Antibody Fv replacements against a DUF2294 family protein

Target, a DUF2294 family protein from an Actinomycetota bacterium: MPTDQVHLRGGELNAALASAVVGIYRTHLGRGPSSACTLHNDDVVTVVMREVMTNAERSLAISGSGPDVSNMRRLFQDTMETDFRVAVERLTDRKVVAFISGNSVNPDVAVETFILDAAL

Starting Fv: VH: EVQLQESGPGLVKPSETLSLTCTVSGDSISDSHLNWIRQPPGRALEWMGYITRRGNTEYSLSLRSRITISRDTSKNQYSLRLSSVTAADTAMYYCALSRNYQYYLAYWGQGTTVTVSS VL: DIVLTQSPSSLSASVGDRVTITCRASESLILALEDQLHWFQQKPGKAPKLLIYLADKLRSGVPSRFSGSGSGTDFTLTISSLQPEDFATYYCQQDRYIPFTFGQGTKLEIK

Folding the sequences together gives this model.
Amino acid sequence: MPTDQVHLRGGELNAALASAVVGIYRTHLGRGPSSACTLHNDDVVTVVMREVMTNAERSLAISGSGPDVSNMRRLFQDTMETDFRVAVERLTDRKVVAFISGNSVNPDVAVETFILDAAL
Amino acid sequence: EVQLQESGPGLVKPSETLSLTCTVSGDSISDSHLNWIRQPPGRALEWMGYITRRGNTEYSLSLRSRITISRDTSKNQYSLRLSSVTAADTAMYYCALSRNYQYYLAYWGQGTTVTVSS
Amino acid sequence: DIVLTQSPSSLSASVGDRVTITCRASESLILALEDQLHWFQQKPGKAPKLLIYLADKLRSGVPSRFSGSGSGTDFTLTISSLQPEDFATYYCQQDRYIPFTFGQGTKLEIK
Repeated sequence: MPTDQVHLRGGELNAALASAVVGIYRTHLGRGPSSACTLHNDDVVTVVMREVMTNAERSLAISGSGPDVSNMRRLFQDTMETDFRVAVERLTDRKVVAFISGNSVNPDVAVETFILDAAL
Repeated sequence: EVQLQESGPGLVKPSETLSLTCTVSGDSISDSHLNWIRQPPGRALEWMGYITRRGNTEYSLSLRSRITISRDTSKNQYSLRLSSVTAADTAMYYCALSRNYQYYLAYWGQGTTVTVSS
Repeated sequence: DIVLTQSPSSLSASVGDRVTITCRASESLILALEDQLHWFQQKPGKAPKLLIYLADKLRSGVPSRFSGSGSGTDFTLTISSLQPEDFATYYCQQDRYIPFTFGQGTKLEIK
């Protein structure tokens, strides 16, 4: 029997988007979040990740350098943009027209938001 | 069972447009992504482009100015048009299908030969 | 464009031999921890058939004597004990980057 999967939607699509984003984090940073979830509505997809900081980053945040960690995280997320776009566009069959990253160091949370060219 | 069949003229004159059809039978094609691949005699395979389930296209850079891939879901058919052909476009042409987001080419047609000659 | 270089370009082998074919990519093919590298078999006059997807996953219905390995830029297709029906041309193919590209092929002939 073929191993190909049917087109994803709903909760299966959300799980696949979260998994892809987590995998890209692991590929680029050597470490992924402890948990991730996807929310989508209309043309917006957001993946929320928790406990994403490395031990080095956590040490900097504790020592009062939280803003520096946030700035460095933004730079790393920028380096992941091409991979995020490929993965999200393949999973949704839409073009990503905007990519927005956000970070919080306390609590330790990152978000990746994608604006698509059409509603899901 | 998914089956693909390429069809179209086997001979095309230089400077004219090569036009091929891929007919998909089996389950609905509305959940499928279709690729065109060609192989010149005795040479390696060359990916030409794809069209996704929603009609998004991507093309090989070398062919982008001359190629159009389209679909007609009511007929379970995909089309390839390649304009301004030369002898270099002589090849076996295949359509190939993936039915998921991973894009690997799981199902192939048998191929159809197109010769570009006066 | 991503260049895939296969080695060797051709080889001769006997039924029962163990054969390895390599594919080297000009850039890493990893996306989200998955290697976007696939292996195909093509017999004369026939369409290619997918053997291995995502570097090391055996397609359903493909004999277990076929296996894939490697990651990043270096990949290997292995046939553990050649059968008469395995004499064919083998291609690696990547879909990590547009345009998708194939290796130049490895022709496996009977000795």

The site spans helical stretches at Ala20 to Thr27 and Asp83 to Thr92, the N-terminal segment, and the loop from Asp93 to Lys95. Binder residues are marked VH or VL and numbered sequentially along each chain; unmarked residues are the target's. Nothing here is measured: structures and binding effects alike are computed predictions.

1. VL Ala32→Tyr. The alanine rests against Ala20 and Gly23. Compared with the starting design, the mutant is predicted to reduce affinity sharply. No reliable pose emerges, probably because the ring cannot fit where the loop lies so close to the helix.

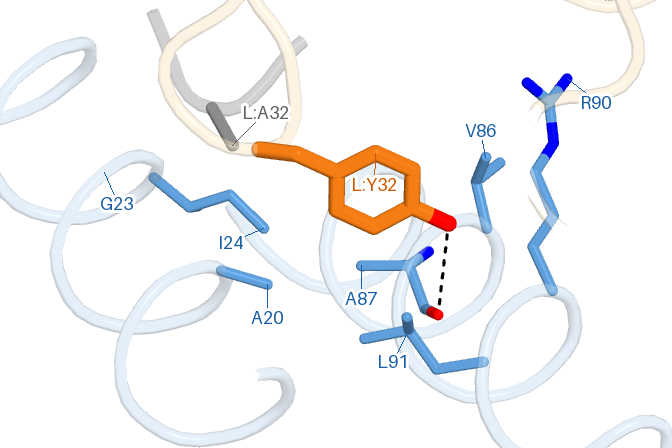
VL Ala32→Tyr near Ala20, Gly23 and Ile24, with the old side chain gray, the new one orange and target residues blue. The close-ups each come from a single predicted structure, whose polar contacts are dashed; the text counts only contacts that most of the models share.

2. VL Phe100→Val. The phenylalanine only grazes Arg90. The predicted result is a loss in affinity. Valine makes no lasting contact, the pose shifts, and VH Thr52 and VH Arg54 lose hydrogen bonds to Asp93. The ring may help support the binding loops.

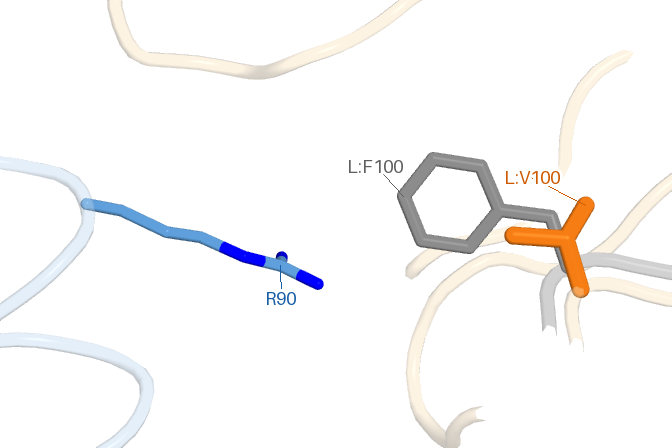
VL Phe100→Val beside Arg90.

3. VH Asp31→Asn + VH Asn56→Arg. The aspartate lies against His7, and the asparagine hydrogen-bonds to Asp93's side chain and backbone. Modelled binding rises, and this becomes the best design so far. In a shifted pose, VH Asn31 has no stable contact, while VH Arg56 forms a salt bridge with Asp93. That charge pairing plausibly helps, though neither replacement is tested alone.

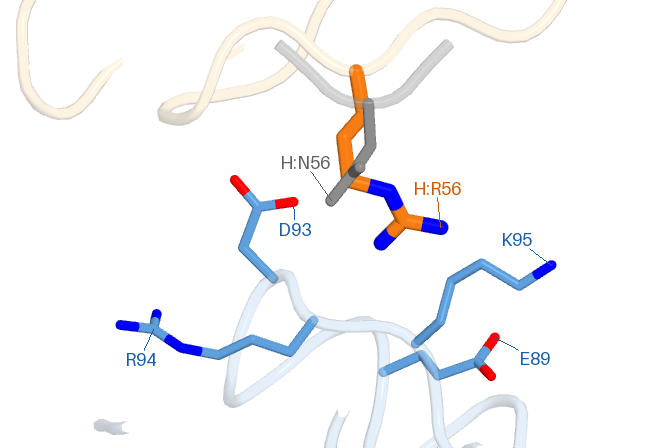
VH Asn56→Arg with Glu89, Asp93, Arg94 and Lys95.

4. VH Asn31→Gly + VH Arg99→Lys. Neither old residue holds a steady contact. The pair is predicted to preserve affinity and is not kept. The lysine brushes Gln5, and VH Asn100 gains a hydrogen bond to Gln5's backbone. Keeping a long, positive side chain may explain the tolerance.

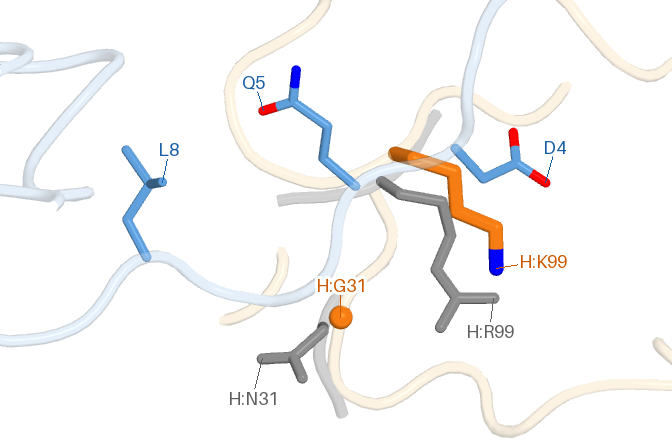
VH Asn31→Gly + VH Arg99→Lys near Asp4, Gln5 and Leu8.

5. VH Arg54→Asp + VL Leu33→Phe. The arginine hydrogen-bonds to Asp93 and lies against it and Arg94. The leucine contacts Gly23, Arg26 and Thr27, its backbone bonding to Thr27. The likely outcome is a large loss in predicted affinity. The complex cannot be modelled with confidence. Aspartate may repel Asp93, phenylalanine may crowd the helix, or both.

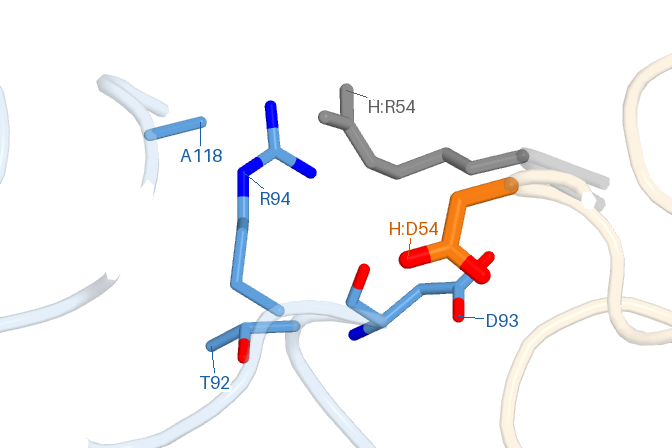
VH Arg54→Asp, laid onto the earlier design's pose, near Asp93 and Arg94.

6. VH Arg53→Gly + VL Gln36→Leu. The arginine hydrogen-bonds to Leu91's backbone and, through its own backbone, to Asp93; the glutamine skims Arg90. Binding improves in the model, and both replacements are carried forward. Glycine keeps the Asp93 bond, and leucine still only skims Arg90. The pose moves, giving VL Asp95 a salt bridge with Arg90 and bringing VL Leu31 against Ala87. Less bulk may let the Fv settle better, but the credit cannot be divided.

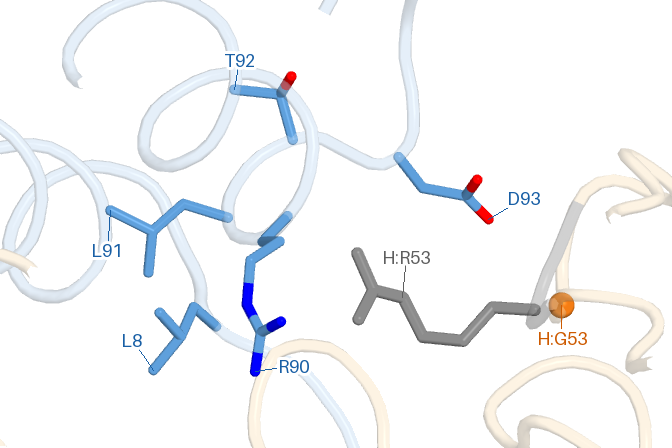
VH Arg53→Gly with Arg90, Leu91 and Asp93.

7. VL Tyr53→Leu + VL Asp95→Trp. The framework tyrosine grazes Met1; the aspartate holds Arg90 by a salt bridge and a backbone hydrogen bond. Against the best design so far, the pair is predicted to reduce affinity. Leucine loses Met1, and tryptophan keeps only the backbone bond. Removing the charge opposite Arg90 is a plausible cause.

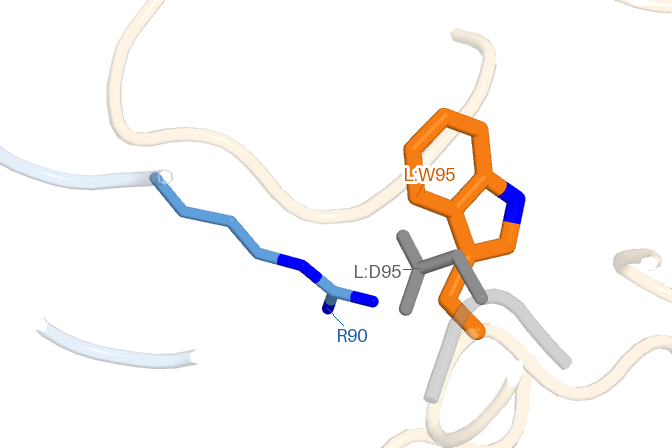
VL Asp95→Trp beside Arg90.

8. VH Arg54→Lys + VL Leu36→Phe. The arginine hydrogen-bonds to Asp93 and rests on it and Arg94; the leucine is just within reach of Arg90. The prediction is a large loss in affinity. Lysine gives up the Arg94 packing and the bond to Asp93's backbone. Phenylalanine presses on Arg90, whose salt bridge with VL Asp95 disappears. Either disturbance could be responsible.

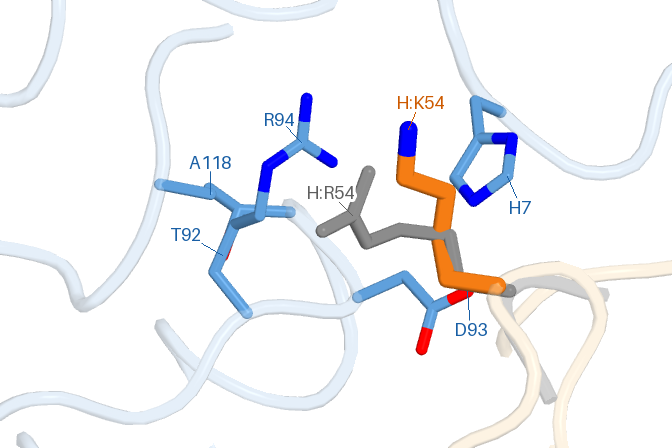
VH Arg54→Lys with His7, Asp93 and Arg94.

9. VH Arg99→Ala + VH Tyr103→Arg. The arginine now lies along Asp4 and Gln5, and the tyrosine against Arg90. Computed binding drops steeply. No dependable pose is found. The mutant probably loses its hold on the N-terminal segment while setting a positive charge against Arg90.

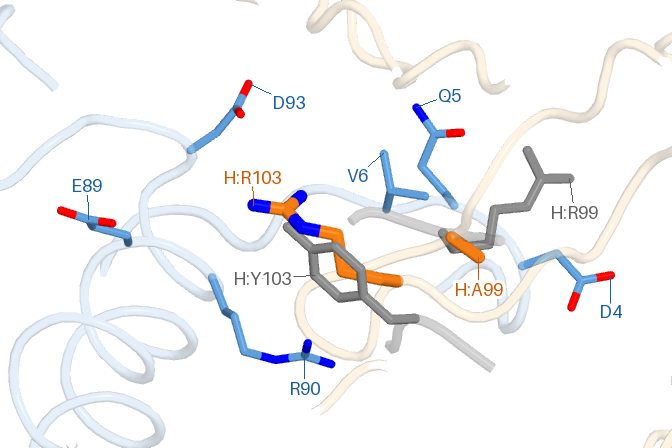
VH Arg99→Ala + VH Tyr103→Arg near Asp4, Gln5 and Arg90.

10. VH Tyr107→Asp + VL Arg96→Gly. The tyrosine brushes Asp4, and the arginine forms a salt bridge with Asp83. The mutant is predicted to reduce affinity greatly. Its placement on the target is uncertain. Glycine cannot make the salt bridge, and the new aspartate may repel Asp4.

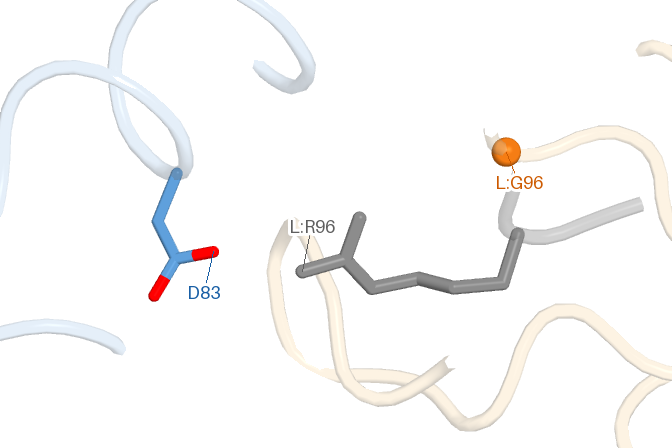
VL Arg96→Gly opposite Asp83.

11. VL Arg59→Lys. The arginine has no persistent target contact. The model suggests no real difference in affinity, and arginine stays. Lysine makes no steady contact either, as might be expected of a conservative change at the margin.

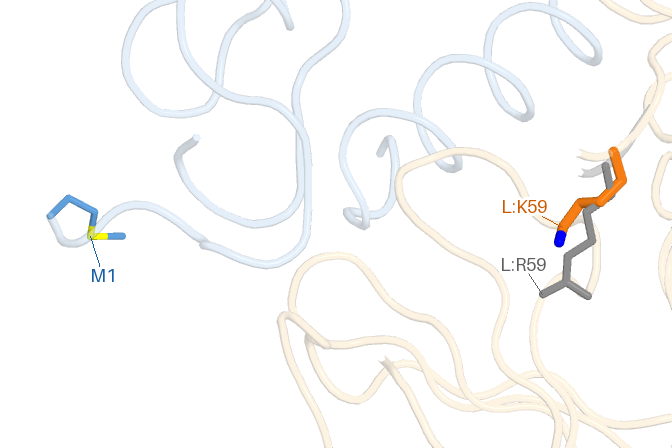
VL Arg59→Lys near Met1.

12. VH Arg56→Ile + VH Tyr107→Met. In the current pose the arginine rests on Lys95 despite their like charges, and the tyrosine grazes Asp4. Modelled binding falls. Isoleucine contacts Arg94 and Lys95, methionine makes no stable contact, and the VH Gly53 bond to Asp93 and the VL Asp95 salt bridge are lost. A hydrocarbon side chain may suit this charged loop poorly.

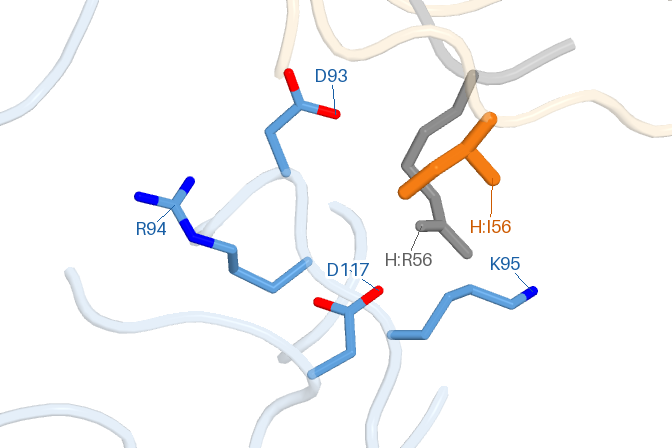
VH Arg56→Ile with Asp93, Arg94 and Lys95.

13. VH Arg56→Gln + VL Arg59→Tyr. The VH arginine touches Lys95, while the VL arginine has no steady partner. The pair is predicted to weaken affinity. Glutamine keeps the Lys95 contact and bonds to Asp117, but VH Thr52, VH Gly53 and VH Arg54 each lose a hydrogen bond to Asp93. With the tyrosine making no lasting contact, the loosened grip on Asp93 seems the likelier cause.

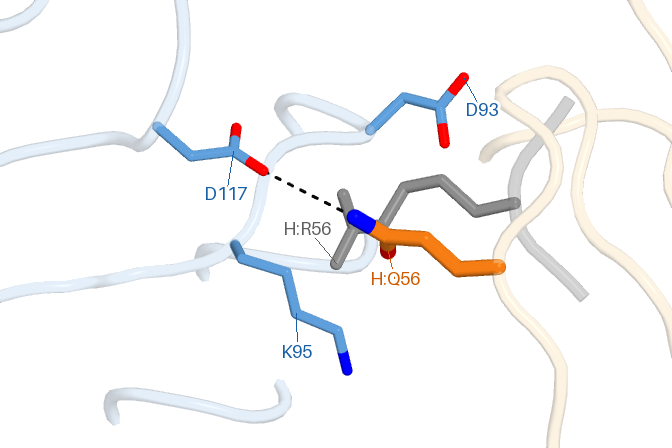
VH Arg56→Gln with Asp93, Lys95 and Asp117.

14. VH Gln102→His. The glutamine has no stable target contact. The prediction is a gain in affinity, making this the best design so far. Histidine has no stable contact either. Elsewhere, VH Asn100 bonds to Thr3's backbone, VH Arg56 moves from Lys95 to Arg94, VL Leu31 trades Ala87 for Val86, and the VL Asp95 salt bridge is lost. The contacts do not clearly explain the gain, which may come from loop shape.

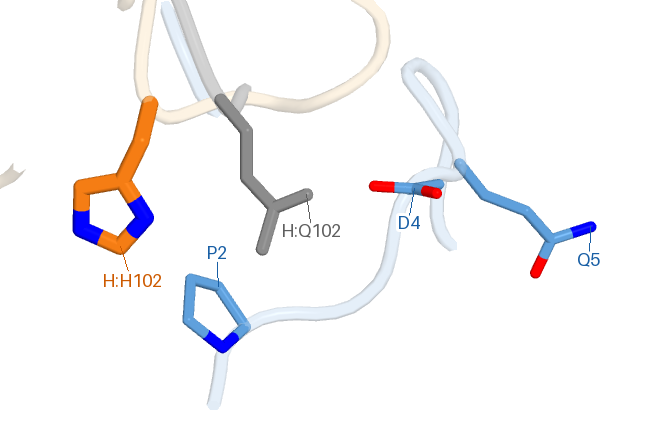
VH Gln102→His near Pro2, Asp4 and Gln5.

15. VH Arg54→Tyr + VH Arg99→Gly. The first arginine contacts His7, Asp93 and Arg94; the second lies on Asp4 and shares a backbone hydrogen bond with Val6. Binding falls sharply in the model. Tyrosine retains His7 and Asp93 but loses Arg94, while glycine merely grazes Gln5. Contacts with Thr3 and Leu8 also go, suggesting that CDR-H3 releases the N-terminal segment, though either replacement may contribute.

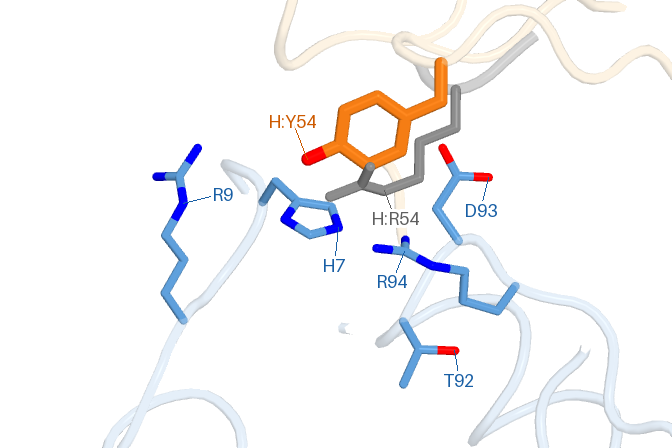
VH Arg54→Tyr with His7, Asp93 and Arg94.

16. VH Ser30→Asn + VH Arg56→Lys. The serine brushes His7; the arginine rests on Asp93 and Arg94 and again forms a salt bridge with Asp93. The mutant is predicted to reduce affinity. Asparagine loses His7, lysine pairs with Glu89 instead, and VH Asn100 loses its Thr3 bond. Positive charge alone apparently does not reproduce arginine's fit.

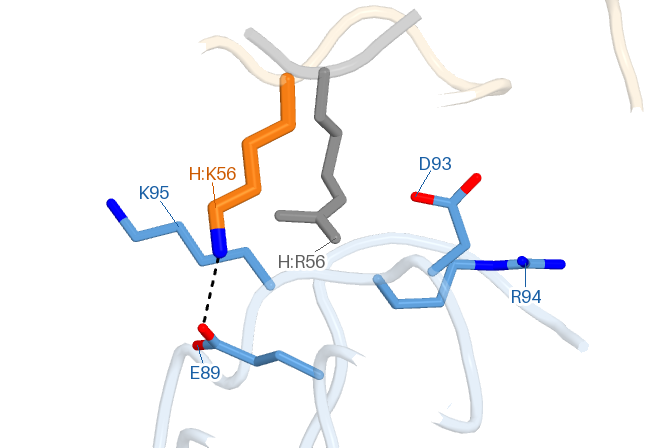
VH Arg56→Lys with Glu89, Asp93 and Arg94.

The best design overall is mutant 14, carrying VH Asp31→Asn + VH Arg53→Gly + VH Asn56→Arg + VH Gln102→His + VL Gln36→Leu. It has a confidently modelled interface and is predicted to bind far better than the starting Fv.

Final Fv: VH: EVQLQESGPGLVKPSETLSLTCTVSGDSISNSHLNWIRQPPGRALEWMGYITGRGRTEYSLSLRSRITISRDTSKNQYSLRLSSVTAADTAMYYCALSRNYHYYLAYWGQGTTVTVSS VL: DIVLTQSPSSLSASVGDRVTITCRASESLILALEDLLHWFQQKPGKAPKLLIYLADKLRSGVPSRFSGSGSGTDFTLTISSLQPEDFATYYCQQDRYIPFTFGQGTKLEIK

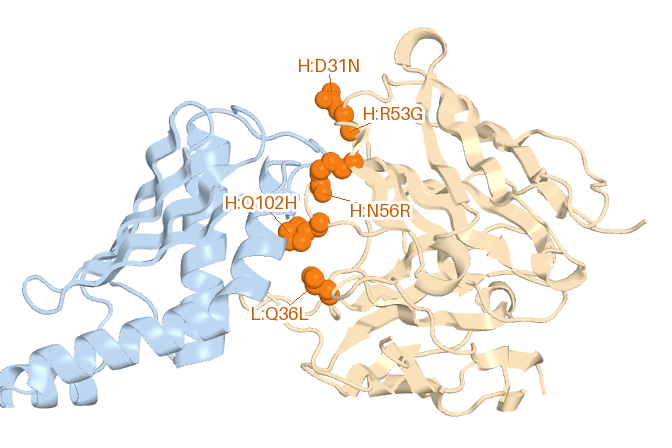
The final complex, with the target pale blue, the binder pale orange and side chains that differ from the start as orange spheres.

The predictions favor surrounding Asp93 with hydrogen bonds from VH Thr52 and the backbones of VH Gly53 and VH Arg54, plus a salt bridge from VH Arg56. They favor arginine at VH 54 and 56, and a long, positive side chain at VH 99 beside the N-terminal segment, although these positions are only tested in pairs of replacements. Histidine is preferred to glutamine at VH 102.

On the helices, the models favor compact nonpolar contacts from VL Leu31, VL Ala32 and VL Leu33, with VL Arg96 opposite Asp83. VH Tyr101 covers Leu8 and Leu91, while VH Tyr103 and VL Asp95 meet Arg90. The clearest things to avoid are a bulky ring at VL 32 and shrinking VL Phe100 to valine. Paired replacements also argue against rings at VL 33 or 36, tiny residues at VH 99, and charges that match a neighboring Asp4, Arg90 or Asp93.